The target was phosphinothricin acetyltransferase YwnH, from bacteria.

Target sequence: MSSVVSIRHANRDELAAIVDIYNQSIPKRMATADVEPVSVSSRQAWFDSHHERRPLWVAVKENRVLGWCSLRDFYGRPAYDITAEVAVYIDRDWHGFGVAQYLLRHAINKAPSLGIQTLVAFVFAHNLPSIGLFQKNQFQVWGELPQLARLDKRYVDLTILGLPLNEHRANI

Starting nanobody, numbered sequentially along the chain: QVQLQESGGGLVQAGGSLRLSCAASGNSLLIYYMGWYRQAPGKEREFVAGISYSVIIIADSVKGRFTISRDNAKNTVYLQMNSLKPEDTAVYYCAAVGGNDHEDYWGQGTQVTVSS

Predicted structure:
């Protein structure tokens, strides 16, 4: 049964499933600043922005995408290329089955070989399940930014979670 | 919001060259990826070339003929198209990805027509 769920790089043919999973998170106002569903066509460039050092992985069972994990540029400047932002989204039918943990552990294990020395996550402070997932995987709260976003008629705080991936960082 | 303005399209003879430009303007955005796409009549929009600060990706169909570059000071991306062929005829679209929501932004497109 260890071969029931696998992780691999996303194929372009899976973008519709990836977008569907993302859109499932919007009504809850917990995970994303988007308030309306996004289209597949509006995410083509986002998909193409991923590459071998900033991967987009899918968790798959029997040809079905259960969830995805994206590593992306933190700030998009060369000095920050040792830092990547991580996001994880899971199909609602597969919440509570450990898929998010599996994807996040995969990203943590792979990131050093991709030249990444730090992972960061940006999570709304009221998204306690997501904060709990990251903290279970040794992410620490590095910042709390009050009332940084407005969703509908509500101000929300943003939590910054960080994970250093190596302990030794010598100058030069 | 980010606004993208393409320029440099037009009519050119086969074997010729064109340089497309896409300038990004607008508020509050850290654009980390810009790319070029094209759509010929009756076909789906296809990827041509993309650039981020760390990576350039060129579609196989145009490798060796097209190159992409970026001027960060002007927040502008360029597509240099050499050895143009009639099958390169299409509307060329610029796209960008950025911000905390990692949204796509798309230009209105510029026509490139390559005559025999």

All structures and outcomes here are computed predictions, and none rests on a binding measurement.

The first design put valine in place of the binder's Tyr33, which lay against target Ala45, Asp48 and Ser49, and leucine in place of Asp101, which sat near the like-charged target Asp34. It came out far behind in the prediction and was discarded. No reliable binding arrangement emerged, so the contacts could not separate the two effects.

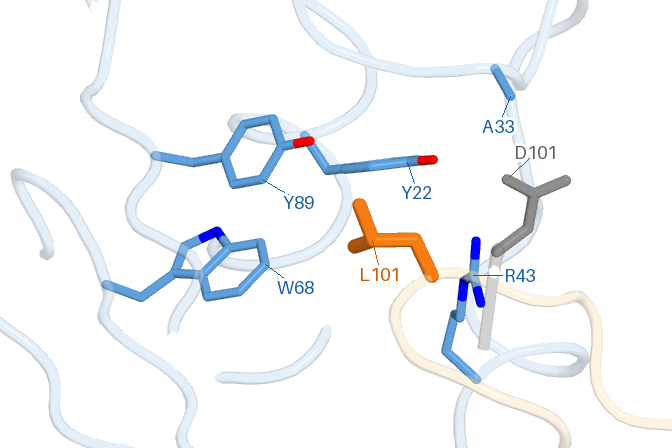
Leucine in place of Asp101 near target Tyr22, Ala33 and Arg43, with the old side chain gray, the new one orange and target residues blue. Throughout, dashed lines are the polar contacts of just the one model drawn; the discussion ignores those that don't recur across predictions.

Next came threonine in place of Asp104, a CDR3 residue that hydrogen-bonded to the target backbone from Arg43 through Trp46. The design ranked lower. Threonine made just one backbone hydrogen bond, to target Ser42. Aspartate probably capped the start of this helix, where exposed NH groups welcome a negative charge that a hydroxyl cannot supply.

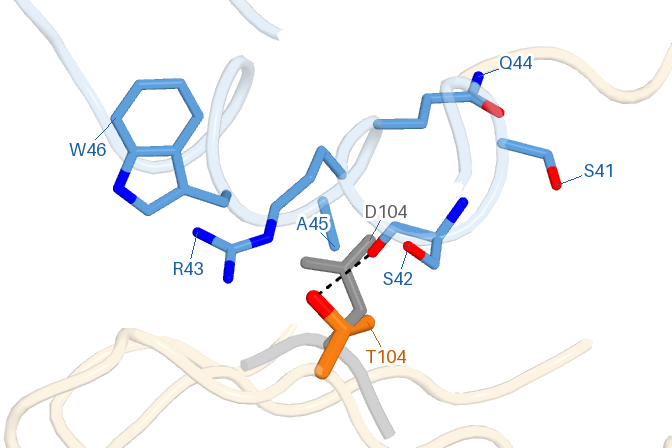
Threonine in place of Asp104, beside target Ser41 to Trp46.

Histidine in place of the same helix-contacting Asp104 also gave a predicted loss. It touched target Ser42 and Arg43 and hydrogen-bonded to Ser42, but the bonds to the following four residues disappeared. A ring apparently could not do the work of a compact carboxylate.

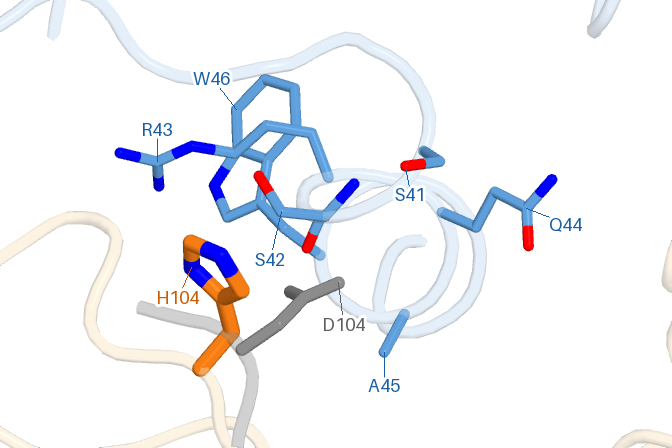
Histidine in place of Asp104, beside target Ser41 to Trp46.

Glycine went in place of Ser54, a CDR2 residue that only grazed the target's Arg53. The ranking was essentially unchanged, and the parent was kept. Glycine made no lasting contact, suggesting that the serine had contributed little.

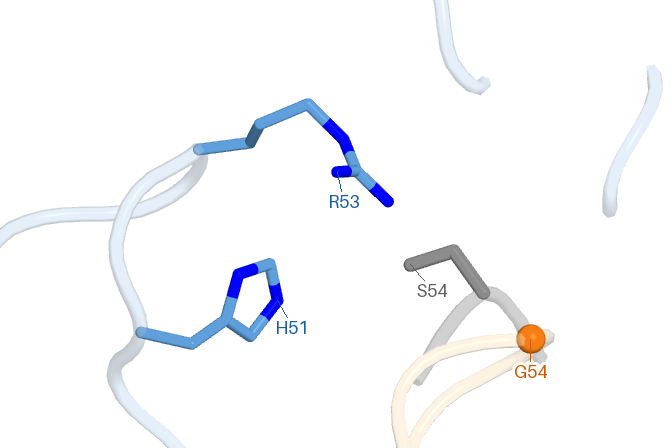
Glycine in place of Ser54, near target His51 and Arg53.

Arginine was tried in place of the binder's Tyr53, which rested on target Arg77 and Pro78. This design came out ahead in the prediction and became the parent. Arginine formed a salt bridge with target Asp73 and a hydrogen bond to the Gly76 backbone. A long, positive side chain seemed to suit this loop by reaching acidic and carbonyl oxygens.

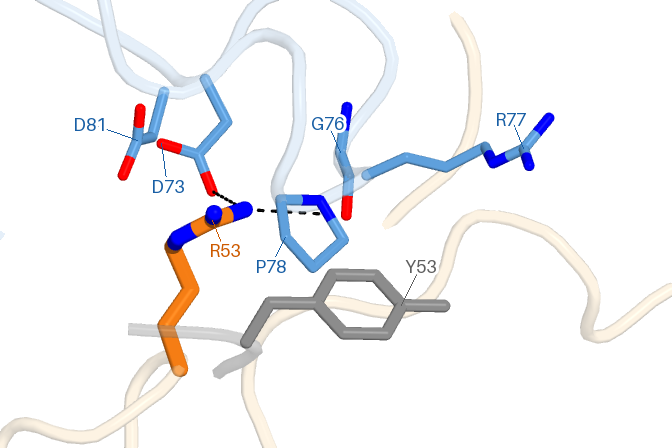
Arginine in place of Tyr53, with target Asp73, Gly76, Arg77, Pro78 and Asp81.

One design combined histidine in place of Tyr33, on the face of the target helix, with valine in place of Asp104, at its start. By the model, it was much less likely to bind. Histidine touched only target Ser49, while valine touched Trp46 and made none of aspartate's hydrogen bonds. Either replacement, or both, could have caused the drop.

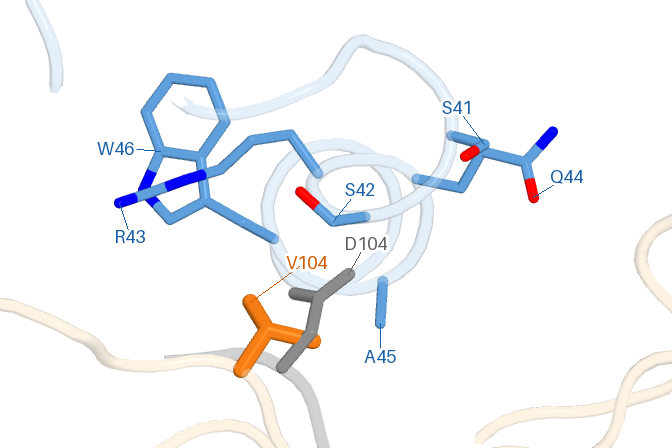
Valine in place of Asp104, beside target Ser41 to Trp46.

Leucine in place of Tyr33 changed only the side chain lying across target Ala45, Asp48 and Ser49. It was predicted to be severely damaging, and the model found no dependable placement for the binder. Hydrophobicity alone evidently fell short, perhaps because this helix face needed tyrosine's broad, flat ring.

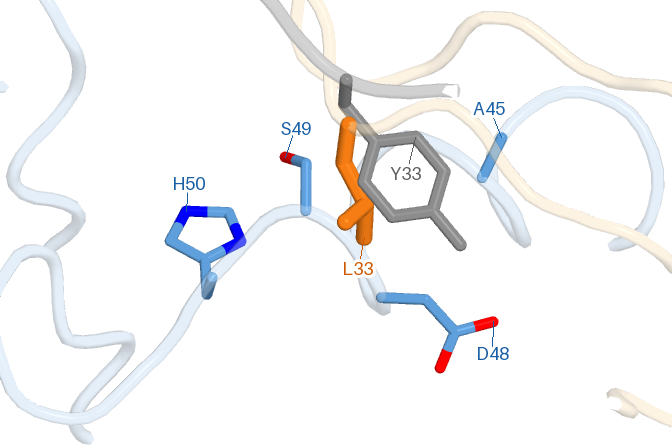
Leucine in place of Tyr33, overlaid on the parent's pose, with target Ala45, Asp48, Ser49 and His50.

Leucine was also tried in place of Ser52, which hydrogen-bonded to the backbone of target Ser49. The predicted loss was large. Leucine pressed against target Ser49 and His51 without that bond, and contacts shifted elsewhere. The added bulk may have crowded a spot suited to a small polar group.

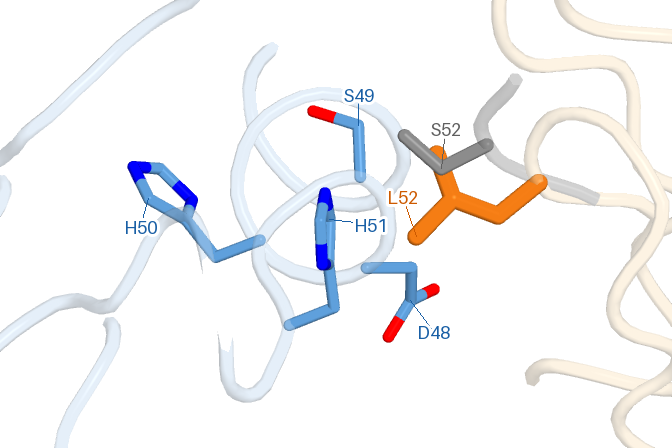
Leucine in place of Ser52, beside target Asp48 to His51.

Lysine in place of Ile57, which brushed target Asp48, His50 and His51, was paired with arginine in place of Asn100, which had no stable contact. The design ranked higher and became the parent. Lysine hydrogen-bonded to the backbone of target Asp48 and His50. Arginine formed a salt bridge with target Glu85, bonded to the Phe74 backbone and lay against Phe122. Both plausibly helped by bringing positive groups to oxygen atoms, though neither was tested alone.

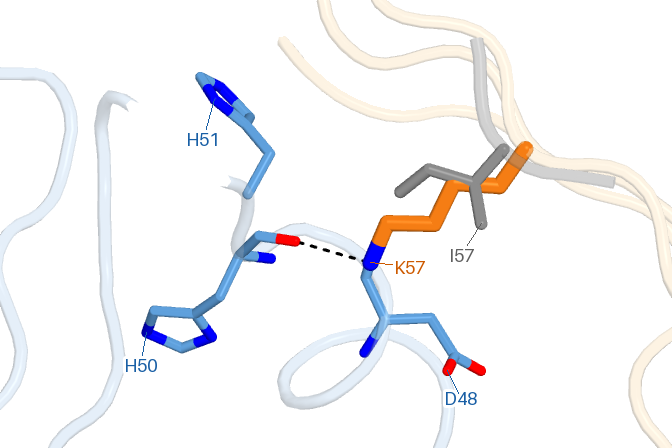
Lysine in place of Ile57, with target Asp48, His50 and His51.

The following design had threonine in place of Ser52, the partner of target Ser49, and leucine in place of His102, which contacted target Arg72 and hydrogen-bonded to Glu85. It fell behind in the prediction. Threonine scarcely reached the target, and leucine lay against target Tyr22, Arg43 and Trp46. Both original hydrogen bonds vanished, as did the salt bridge from binder Arg53 to target Asp73, possibly outweighing the new packing.

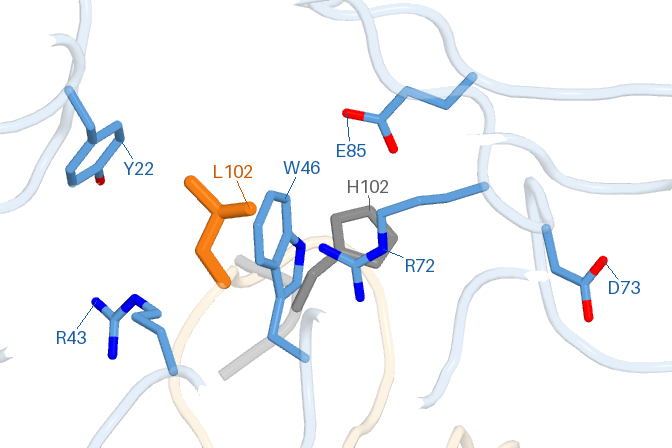
Leucine in place of His102, with target Tyr22, Arg43, Trp46, Arg72 and Glu85.

Histidine in place of Tyr33, still spanning target Ala45, Asp48 and Ser49, was then tried alone. The model rated this design less likely to bind. Histidine retained only the Ser49 contact, and binder Tyr37 no longer packed against target Asp48. Like leucine, the smaller ring probably covered too little of the helix.

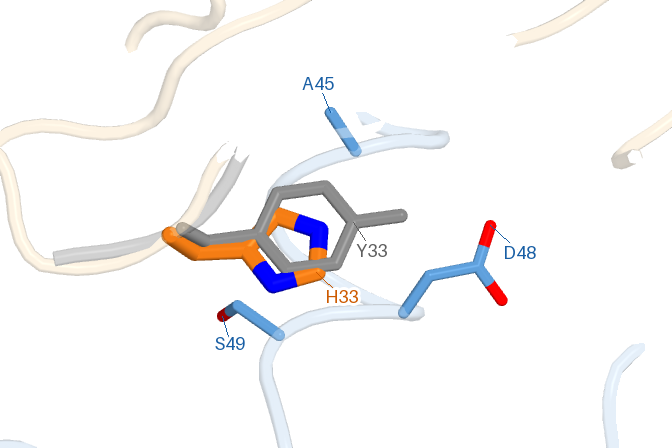
Histidine in place of Tyr33, with target Ala45, Asp48 and Ser49.

Methionine in place of Val55, which touched target His51, accompanied threonine in place of Val97, which sat against target Ala45, Trp46 and Ser49. Together they ranked lower. Methionine added a contact with Ser49 while threonine lost one. A hydroxyl may have been unwelcome beside alanine and tryptophan, but the two effects could not be separated.

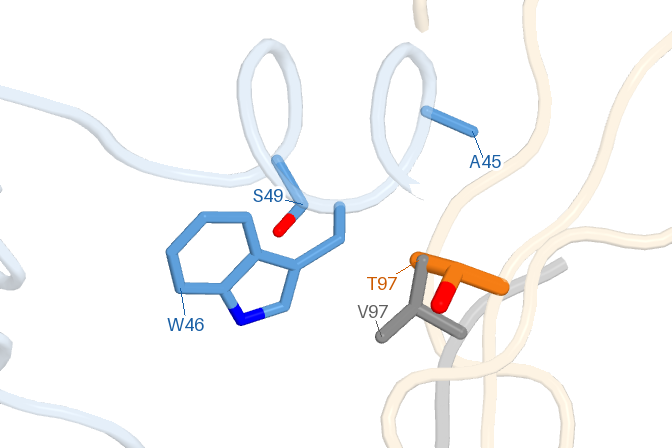
Threonine in place of Val97, with target Ala45, Trp46 and Ser49.

Tyrosine went in place of Gly99, which had no persistent target contact. It was predicted to be tolerated, with no clear gain, so the parent stayed. The ring met target Asp73, Tyr75 and Gly76, but binder His102 lost its contacts with target Arg72 and Glu85. These changes may have cancelled out.

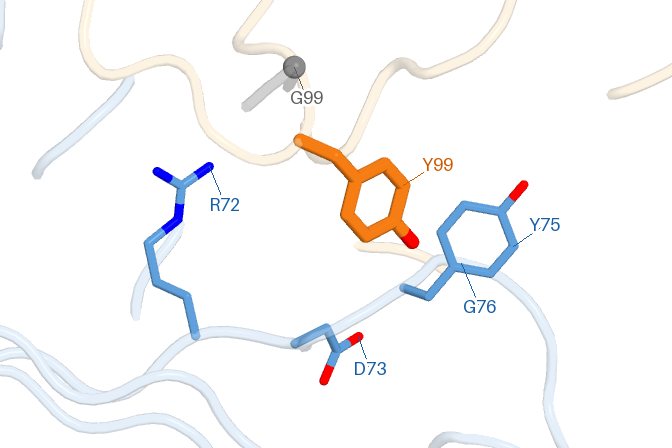
Tyrosine in place of Gly99, with target Arg72, Asp73, Tyr75 and Gly76.

Aspartate in place of Leu30, which leaned on target Tyr75, came with serine in place of the binder's Arg53, by now salt-bridged to both target Asp73 and Asp81. The result was a predicted loss. Aspartate found no steady partner, and serine touched only target Pro78. Losing the salt bridges probably mattered, although the lost Tyr75 contact may have contributed.

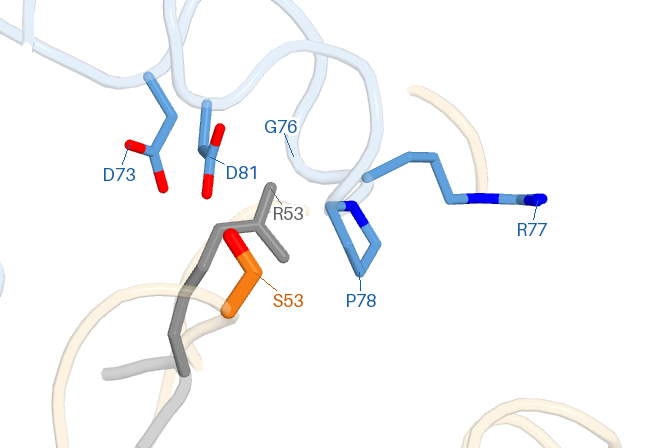
Serine in place of Arg53, with target Asp73, Gly76, Arg77, Pro78 and Asp81.

Methionine in place of Asp104 again altered the residue bonded to the target backbone from Arg43 through Trp46. It came out behind in the prediction. Methionine nestled against target Arg43 and Trp46 without hydrogen bonding, and like the other replacements here it lacked the charge that presumably suited the helix end.

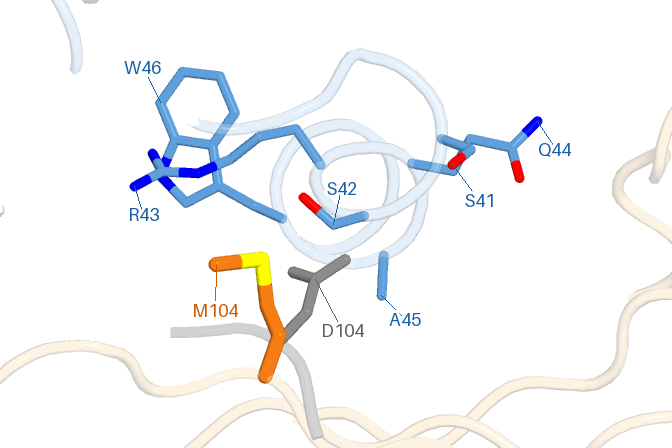
Methionine in place of Asp104, beside target Ser41 to Trp46.

The best design overall carried arginine in place of Tyr53, lysine in place of Ile57 and arginine in place of Asn100. It ranked far higher than the starting nanobody, and its interface was predicted with confidence.

Final sequence: QVQLQESGGGLVQAGGSLRLSCAASGNSLLIYYMGWYRQAPGKEREFVAGISRSVIKIADSVKGRFTISRDNAKNTVYLQMNSLKPEDTAVYYCAAVGGRDHEDYWGQGTQVTVSS

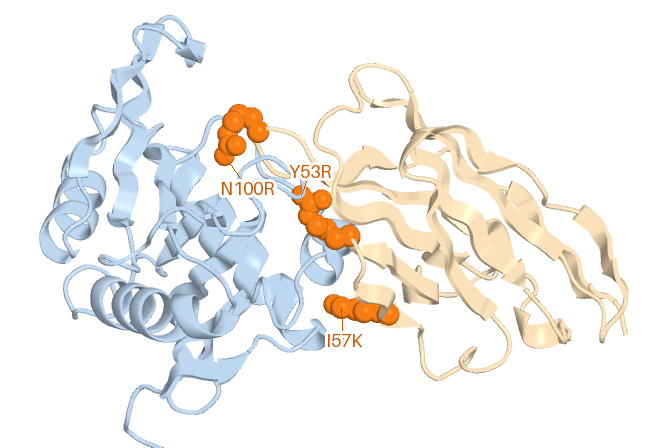
The final complex, with the target pale blue, the binder pale orange and the side chains that differ from the start as orange spheres.

The predictions favored a binder that held the target helix from Ser42 to Ser49 with three side chains: aspartate at 104 for the exposed backbone, tyrosine at 33 across the helix face, and a small serine at 52 for the Ser49 backbone. Binder Tyr37, Phe47 and Val97 added packing there. Beyond these, the predictions favored long, positive side chains facing target oxygens: arginine at 53 for Asp73 and Asp81, and, as a pair, lysine at 57 for the Asp48 and His50 backbone with arginine at 100 for Glu85. Positions 54 and 99 tolerated the replacements tried. The changes to avoid, by the model, were a smaller side chain at 33, bulk at 52 and loss of the carboxylate at 104, since extra packing did not make up for lost polar contacts.